A methionine on one strand of the target lies across the path of this binder, with a loop of charged residues nearby. The target is the tRNA-binding domain of methionine--tRNA ligase from Enterococcus faecalis, and the binder is a helical minibinder of 90 residues. Every structure and every effect on binding described here is inferred by computation, not observed.

Target sequence: DFDKVELKVAEVIDCKKVKGADKLLQFRLDAGDENHRQILSGIAEFYPDPAALIGKKVVIVANLKPRKMRGQISQGMILSAESPEGKLQIVEAPKEMPNGAGIA

Starting binder sequence: SLLEELLDEFRDRVEEDREFVLRIASPETRRLVELLFRNYERLYGNAFEDEFEEREREGEDPEEIYDRIKDDFEDATEDFFQFMLNVVRQ

Predicted starting complex, target first:
């Protein structure tokens, strides 16, 4: 069941707003692969200073089909938790967890 | 507005797919299904809203923007739906 979703720890290498977009952040992530991943996420409203995310460990769905979005390729989905009151926070892993670590 | 209609259509489609997947999901995967659909909906809803607004500011015909984005979200949501079906099937 869970094995069919590949959840991985990824380090935020860079994070910035997508130009011309109010709601999207562009993440460059080290998920333990040979090359970094790019993932777009719809959480800009909750992170007005995206650079503060650099260095954090986040959780991604790593096995989605890549899709083009706003002219850029997104290679996964960053997981966030949302409270009933509508507060949102990225799901974080401890900084000591290696990039690419699987989650079960 | 056309943007509101587009986003309503998108959210309705995602809800329909989510409900279908939840009907066949095992008890232990239901929360994961809910989480993944919510994250999908937020990402793509926000992306489509931003694209619509940007293209409209650039002077494109709203009807053409609507049609293009609708084609895009139908394709993206079908791919996500098939991914989710694979997650929950036995």
């Amino acid at each position: 069941d869970f094995d069919k979703v590949e959840l991985k720890v990824a380090e935020v290498i860079d994070c910035k707003k997508v130009k011309g977009a109010d709601k999207l952040l562009q993440f460059r992530l080290d998920a333990g692969d040979e090359n970094h991943r790019q993932i777009l996420s719809g959480i800009a409203e909750f992170y007005p200073d995206p650079a503060a995310l650099i260095g954090k460990k986040v959780v991604i769905v790593a096995n989605l089909k890549p899709r083009k979005m706003r002219g850029q390729i997104s290679q996964g989905m960053i997981l966030s938790a949302e409270s009933p009151e509508g507060k949102l926070q990225i799901v974080e892993a401890p900084k000591e967890m290696p990039n690419g670590a699987g989650i079960a | 507005s056309l943007l509101e209609e587009l986003l309503d259509e998108f959210r309705d489609r995602v809800e329909e797919d989510r409900e279908f997947v939840l009907r066949i999901a095992s008890p232990e995967t239901r929360r994961l299904v809910e989480l993944l659909f919510r994250n999908y909906e937020r990402l793509y809803g926000n992306a489509f809203e931003d694209e619509f607004e940007e293209r409209e500011r650039e002077g494109e015909d709203p009807e053409e923007i609507y049609d293009r984005i609708k084609d895009d979200f139908e394709d993206a949501t079908e791919d996500f739906f098939q991914f989710m079906l694979n997650v929950v099937r036995q």

The binder meets the target through its second and third helices. Each mutant is made from the running best, at first the starting design, and is compared with it. All mutations are in the binder, and residues of the target are always marked as such.

## Mutant 1

Problem: Does Leu43Arg/Arg57Ala reduce the binder's predicted affinity for the target?

Solution: Yes, it seems to decrease, and both mutations are dropped. Leu43, on helix 2, rests against target Ser41 and Met69. Arginine keeps Met69 and reaches target Met77, Ser74 and Gly76, but putting a charge between methionines may cost more than its new hydrogen bonds repay. Ala57 gives up only a faint touch on target Gly20.

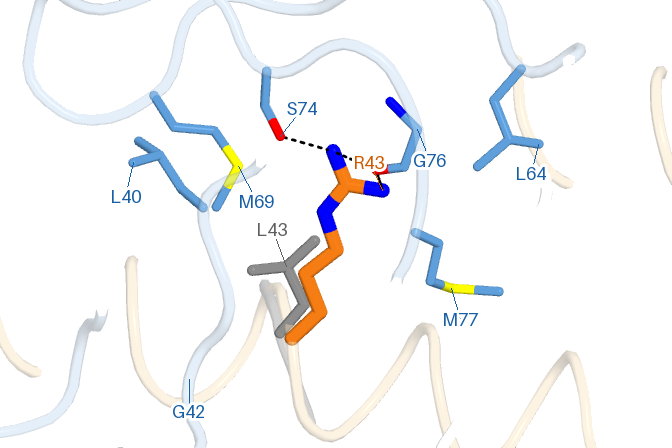
Leu43Arg near target Met69, Ser74, Gly76 and Met77, with the old side chain in gray, the new one in orange and the target's residues in blue. In every panel, a dashed line is a polar contact in that particular model; some don't hold up in repeat predictions, and the text doesn't count them.

## Mutant 2

Problem: Would Tyr44Ile/Asn86Glu be expected to mature affinity?

Solution: No, predicted affinity stays flat, and the running best stands. Tyr44 leans on target Met69, which the shorter isoleucine only grazes. On helix 3, Glu86 loses the backbone hydrogen bond that Asn86 makes with target Lys4. Neither original contact appears essential.

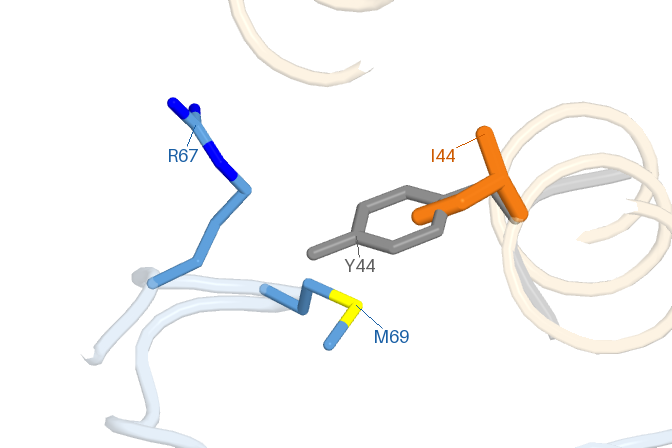
Tyr44Ile beside target Arg67 and Met69.

## Mutant 3

Problem: Would the binder be predicted to bind better or worse after Ala76Glu/Asp79Glu?

Solution: Neither, it should be similar, so the pair is not kept. Asp79 on helix 3 forms salt bridges with target Lys65 and Arg67. Glu79 holds only Lys65, while Glu76 adds a salt bridge to Arg67, which alanine merely touches. The charge pairing seems to be redistributed without net gain.

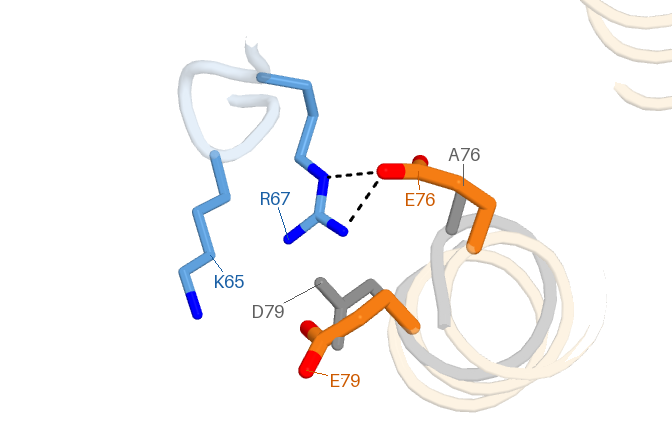
Ala76Glu and Asp79Glu with target Lys65 and Arg67.

## Mutant 4

Problem: Is the Asn39Val/Arg89Pro mutant a weaker or stronger partner for the target in the model?

Solution: Apparently neither, and the running best is unchanged. Asn39 on helix 2 sits against target Met77 and Leu79 and hydrogen-bonds to the backbone of target Ser80. Valine retains only Met77, and Pro89 loses a backbone hydrogen bond to target Lys4. New contacts elsewhere, including a salt bridge from binder Asp50 to target Lys23, may compensate.

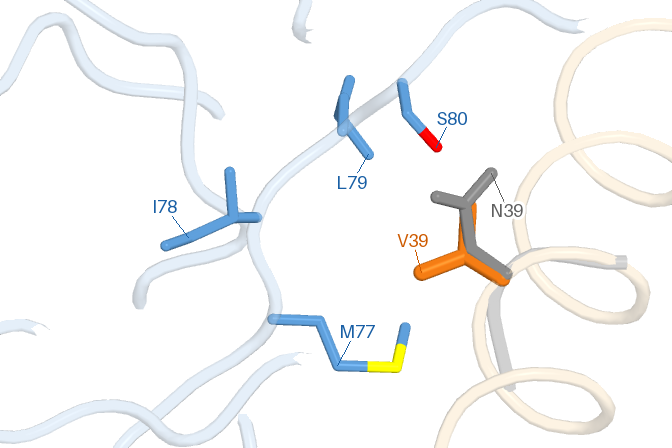
Asn39Val next to target Met77, Ile78, Leu79 and Ser80.

## Mutant 5

Problem: Does Ala47Trp/Val87Ile lower the computed affinity?

Solution: No, it seems steady, and neither mutation is adopted. Ala47 on helix 2 touches target Leu24 and Met69. Tryptophan keeps both and extends to target Arg70, while Ile87 adds target Lys4 to valine's contact with target Val5. There is evidently room for larger side chains, though the extra surface brings no clear reward.

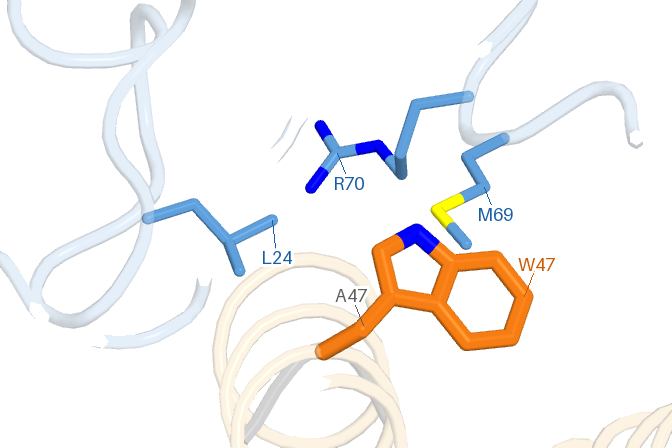
Ala47Trp among target Leu24, Met69 and Arg70.

## Mutant 6

Problem: Would Leu36Phe/Arg38Pro count as an affinity-maturing change in the predictions?

Solution: No, it erodes predicted affinity and is set aside. Phe36 spreads beyond leucine's contact with target Val5 onto target Leu7, Val61, Met77 and Leu79, a chemically good match. Pro38, however, loses arginine's salt bridge to target Glu82 and removes a backbone hydrogen-bond donor within helix 2. Proline is the likelier culprit, though the effects are not separated.

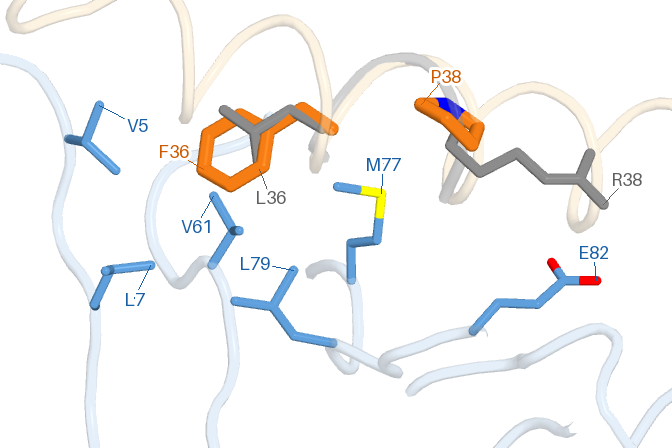
Leu36Phe and Arg38Pro with target Val5, Leu7, Val61, Met77, Leu79 and Glu82.

## Mutant 7

Problem: Should the modelled binder bind better or worse after Asn39Tyr/Arg57Phe?

Solution: Much worse, apparently, so the running best stays. Tyr39 trades asparagine's contacts with target Leu79 and Ser80 for packing on target Ser41 and Ile78 and hydrogen bonds to the backbone of target Leu40 and Ile78. Since valine is tolerated here, the trouble may be the ring's bulk more than the lost bond. Phe57 finds no lasting partner.

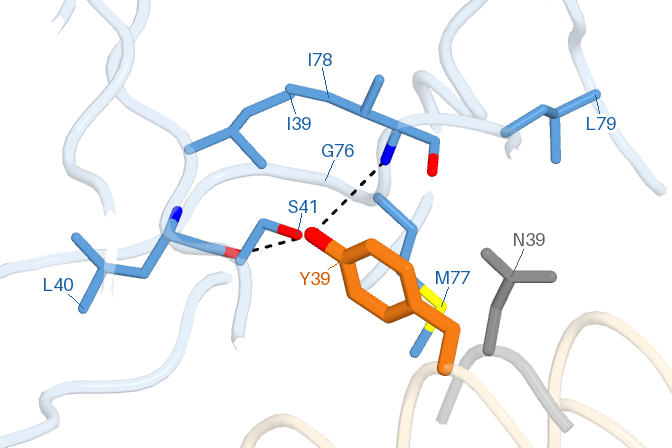
Asn39Tyr near target Leu40, Ser41, Met77, Ile78 and Leu79.

## Mutant 8

Problem: Is Asp79Ala/Phe83Tyr predicted to make a weaker or stronger partner?

Solution: Apparently neither, and it is not carried forward. Ala79 forfeits the salt bridges to target Lys65 and Arg67, although binder Asp75 now pairs with Arg67. Tyr83 preserves phenylalanine's packing on target Asn63 and Leu64, adds target Val5 and hydrogen-bonds to Asn63. Either these gains offset the loss, or the exposed salt bridges contribute little.

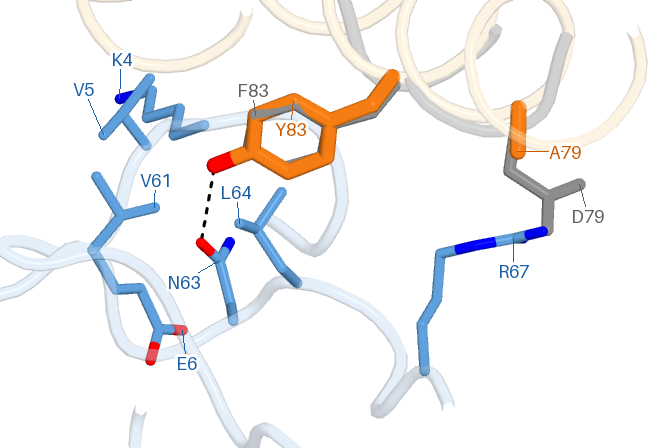
Asp79Ala and Phe83Tyr near target Val5, Asn63, Leu64 and Arg67.

## Mutant 9

Problem: Does Glu28Val/Leu36Glu reduce predicted affinity?

Solution: Yes, it seems to fall sharply, and the mutant is discarded. The model cannot place this binder reliably, so its new contacts are unknown. Glu28 has no regular partner to lose, whereas Leu36 lies against target Val5. A carboxylate facing that hydrophobic patch is a plausible cause, since it would shed water without finding a countercharge.

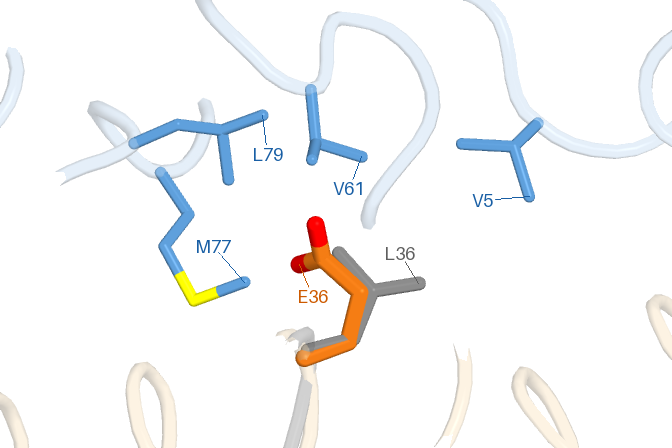
Leu36Glu, laid onto the earlier design's pose, near target Val5, Val61, Met77 and Leu79.

## Mutant 10

Problem: Would Arg38Lys/Phe83Leu be expected to mature affinity?

Solution: No, computed affinity erodes, and both mutations are left behind. Lys38 preserves the salt bridge to target Glu82. Leu83 leaves target Asn63 and Leu64 and settles on target Val5, and binder Asn86 loses its backbone bond to target Lys4. Together with the tolerance of tyrosine, this suggests that position 83 benefits from an aromatic ring.

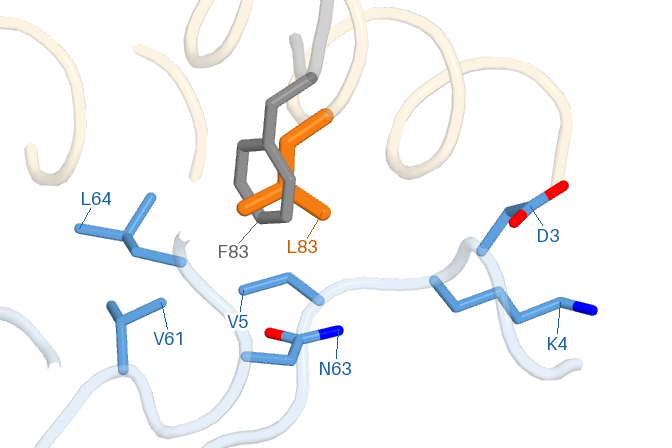
Phe83Leu near target Val5, Val61, Asn63 and Leu64.

## Mutant 11

Problem: Would the binder be predicted to bind better or worse after Asn39Asp/Asp75Glu?

Solution: Worse, apparently, so nothing is kept. Asp39 retains target Met77 and the bond to the backbone of target Ser80, and even adds a bond to that serine's side chain, but it loses target Leu79. A charge may be unwelcome in a spot that accepts neutral asparagine and valine. Position 75 only brushes target Arg67 with either acid.

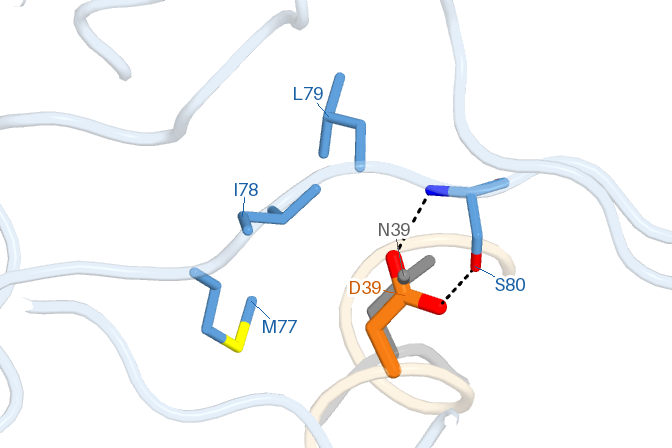
Asn39Asp beside target Met77, Ile78, Leu79 and Ser80.

## Mutant 12

Problem: Is the Leu35Phe/Gln90Asn mutant a weaker or stronger partner in the model?

Solution: Stronger, it appears, and it becomes the running best. Leu35 on helix 2 scarcely reaches target Leu79 and Ser80, whereas phenylalanine lies firmly against both. Binder Phe83 also picks up target Val61. Asn90, at the binder's tail, only skims target Asp1 and Lys4, so the ring filling a gap is the likelier explanation, though it is not tested alone.

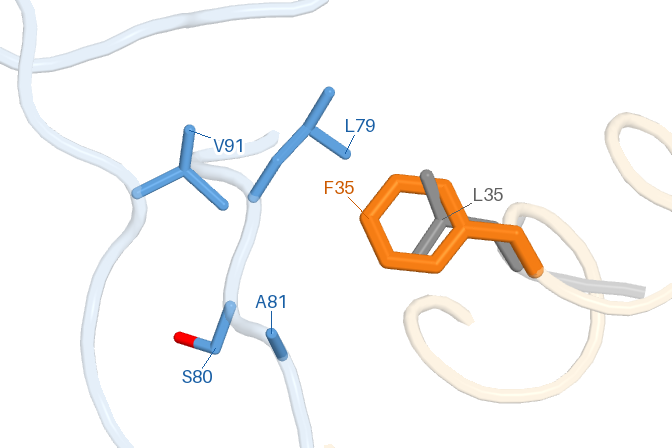
Leu35Phe with target Leu79, Ser80, Ala81 and Val91.

## Mutant 13

Problem: Does Thr29Lys/Tyr40Phe reduce the computed affinity?

Solution: No, it seems to increase, and this mutant takes over as the running best, carrying Phe35 and Asn90 with it. Lys29 loses threonine's faint contact with target Asp1, and Phe40 grazes target Met77 just as tyrosine does. The contacts do not explain the gain. Lysine's greater liking for helices, or the removal of a hydroxyl near a hydrophobic surface, might contribute.

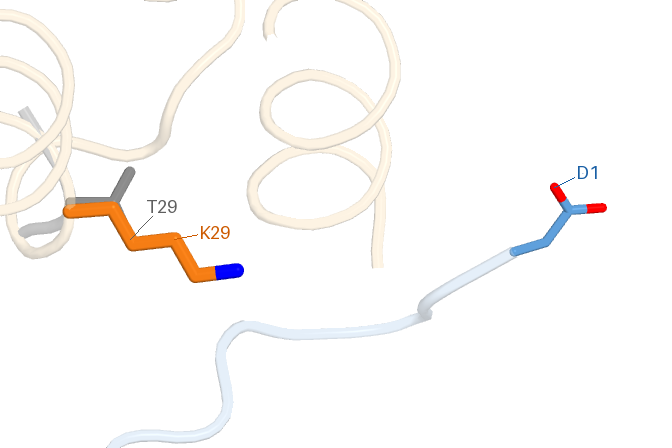
Thr29Lys near target Asp1.

## Mutant 14

Problem: Would Glu78Arg/Arg89Asn be predicted to mature affinity?

Solution: No, affinity stays flat in the model, and the running best holds. In this design neither helix 3 position has a lasting contact with the target, before or after mutation. That probably explains why even a charge reversal makes little difference.

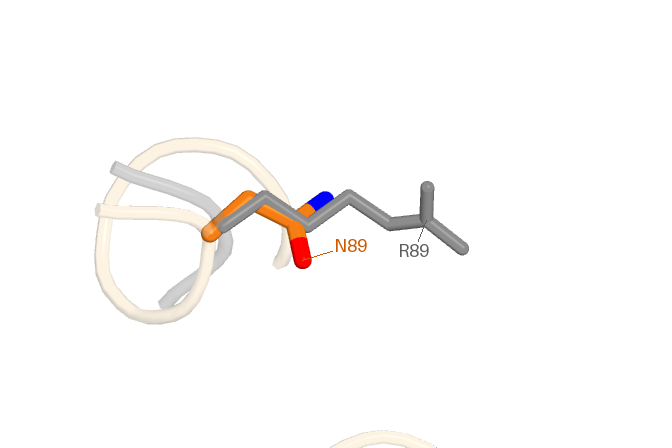
Arg89Asn, with no target residue close enough to be drawn.

## Mutant 15

Problem: Should the modelled binder bind better or worse after Ala47Lys/Glu49Asp?

Solution: Worse, apparently, and the pair is rejected. Lys47 keeps alanine's contact with target Met69 but loses target Leu24. Asp49 stays against target Lys23 and adds a salt bridge that glutamate lacks. Because tryptophan fits at position 47, size is an unlikely objection, and a positive charge near target Leu24 and Arg70 is a more plausible one.

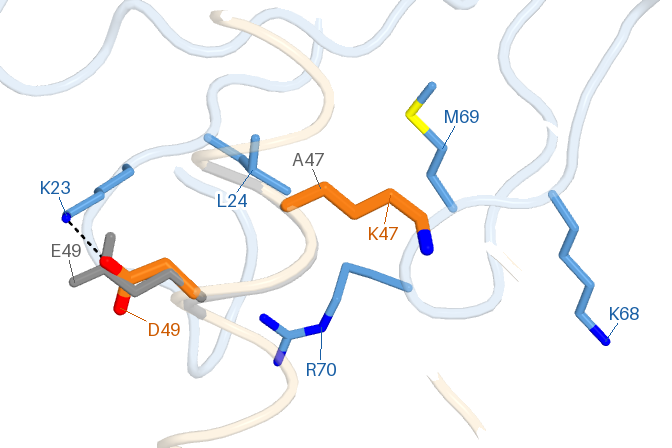
Ala47Lys and Glu49Asp near target Lys23, Leu24, Met69 and Arg70.

## Mutant 16

Problem: Is Leu43Phe/Ala47Gly expected to make a weaker or stronger partner?

Solution: Much weaker, it appears, so the running best remains. Phe43 keeps target Ser41 but leaves target Met69 for target Leu24 and Leu40. Gly47 hardly reaches Leu24 or Met69, both of which alanine covers. The two mutations thus loosen the hold on the same methionine, and glycine may also destabilize helix 2.

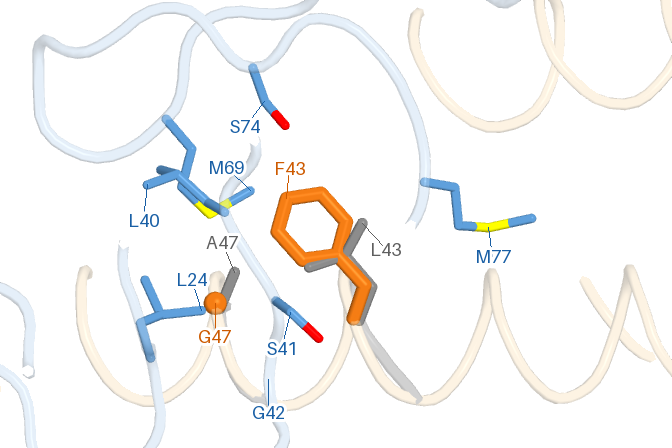
Leu43Phe and Ala47Gly among target Leu24, Leu40, Ser41 and Met69.

## Mutant 17

Problem: Does Leu36Ile/Arg57Glu lower predicted affinity?

Solution: Yes, it seems to decrease, and neither mutation is retained. In the running best, Leu36 lightly touches target Val5, Val61, Met77 and Leu79, while isoleucine grazes only Val5 and Met77. Arg57 now hydrogen-bonds to the backbone of target Gly20, a bond that glutamate loses. Glu57 also adds negative charge to an already acidic stretch facing the loop that carries target Asp22. Either mutation could be responsible.

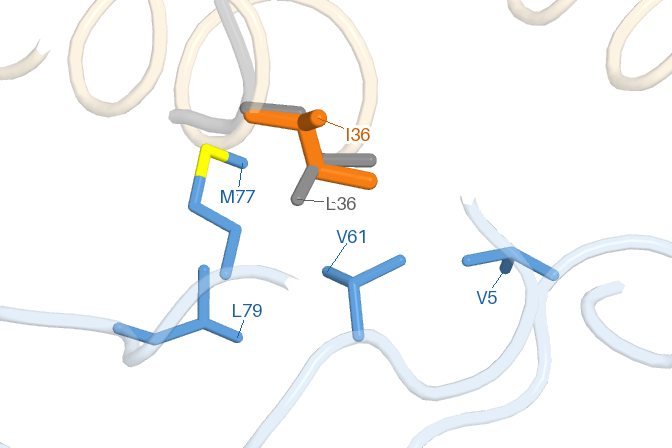
Leu36Ile near target Val5, Val61, Met77 and Leu79.

## Mutant 18

Problem: Would Phe35Tyr/Glu49Leu count as affinity-maturing in the predictions?

Solution: No, it erodes predicted affinity, and the running best is kept. Tyr35 still lies on target Leu79 and Ser80 and adds a hydrogen bond to the Ser80 backbone. Leu49 still touches target Lys23, without glutamate's complementary charge. Binder Ala47 slips off target Met69, but the contacts offer no clear cause for the decline.

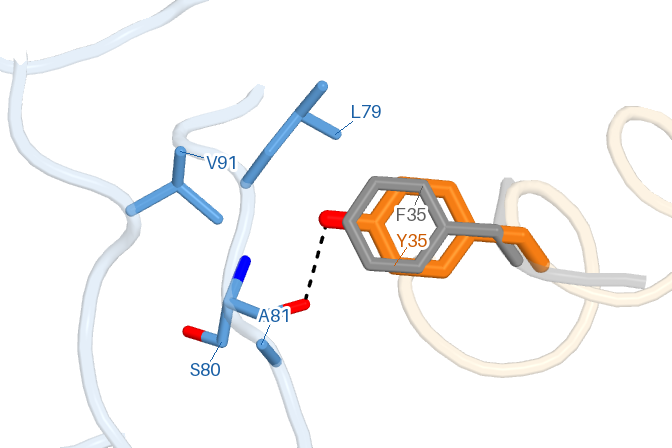
Phe35Tyr with target Leu79, Ser80, Ala81 and Val91.

## Mutant 19

Problem: Would the binder be predicted to bind better or worse after Leu43Val/Glu51Arg?

Solution: Far worse, apparently, and both mutations are dropped. The shorter Val43 only skims target Ser41 and Met69, where leucine sits snugly, and binder Tyr44 and Ala47 lose Met69 as well. Position 51 remains in slight contact with target Arg70, now with a like charge. The lost packing around the methionine is probably the larger cost.

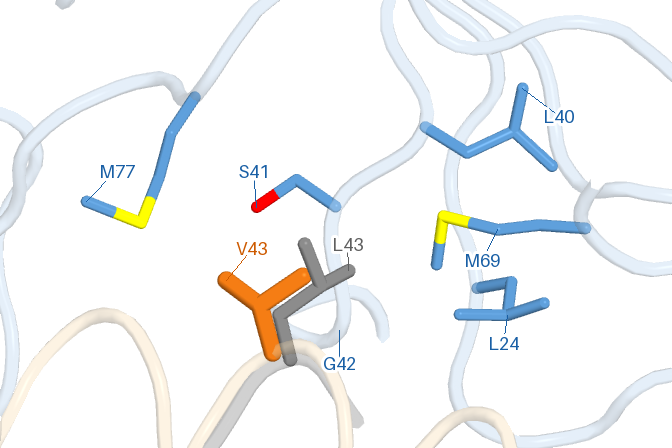
Leu43Val near target Leu24, Ser41, Met69 and Met77.

## The best design

The best design overall is mutant 13, which differs from the start by Thr29Lys/Leu35Phe/Tyr40Phe/Gln90Asn. It is predicted to bind better than the starting design, and its interface is modelled with confidence.

Final binder sequence: SLLEELLDEFRDRVEEDREFVLRIASPEKRRLVEFLFRNFERLYGNAFEDEFEEREREGEDPEEIYDRIKDDFEDATEDFFQFMLNVVRN

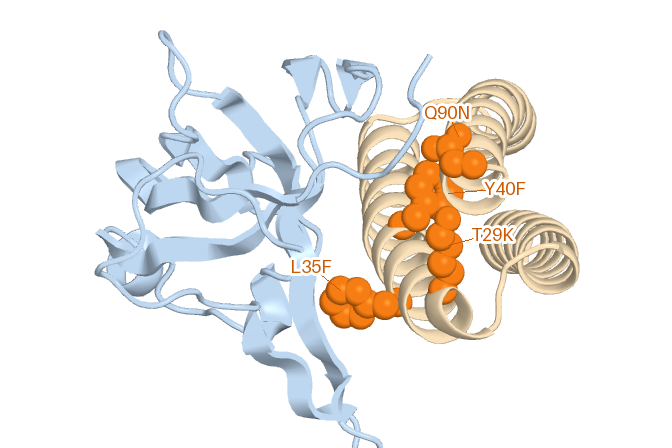
The whole final complex, with the target in pale blue, the binder in pale orange and the side chains that differ from the start as orange spheres.

## What the target wants

Because the mutations come in pairs, preferences at single positions are inferences. The predictions favor a helix 2 that covers target Met69, with leucine at binder position 43 and a nonpolar side chain at 47, where alanine suffices and tryptophan is tolerated. Mutants with arginine, phenylalanine or valine at 43, or lysine or glycine at 47, all fare worse.

Against target Met77, Leu79 and Ser80, the predictions favor phenylalanine at 35, leucine at 36 and a compact, neutral residue at 39. On helix 3 they favor an aromatic ring at 83, lying on target Asn63 and Leu64. Lys29, Phe40 and Asn90 accompany predicted gains that their own contacts do not explain.

Around the rim, the best design keeps Arg38 and Arg42 paired with target Glu82, Glu49 against target Lys23, and Asp50 and Arg57 bonded to the backbone of the loop from target Gly20 to Lys23. The charge pairs from helix 3 to target Lys65 and Arg67 appear adaptable. The predictions advise against charges at 36, 39, 43 and 47, a bulky ring at 39, proline or glycine within the binding helix, and trading close hydrophobic packing for extra hydrogen bonds.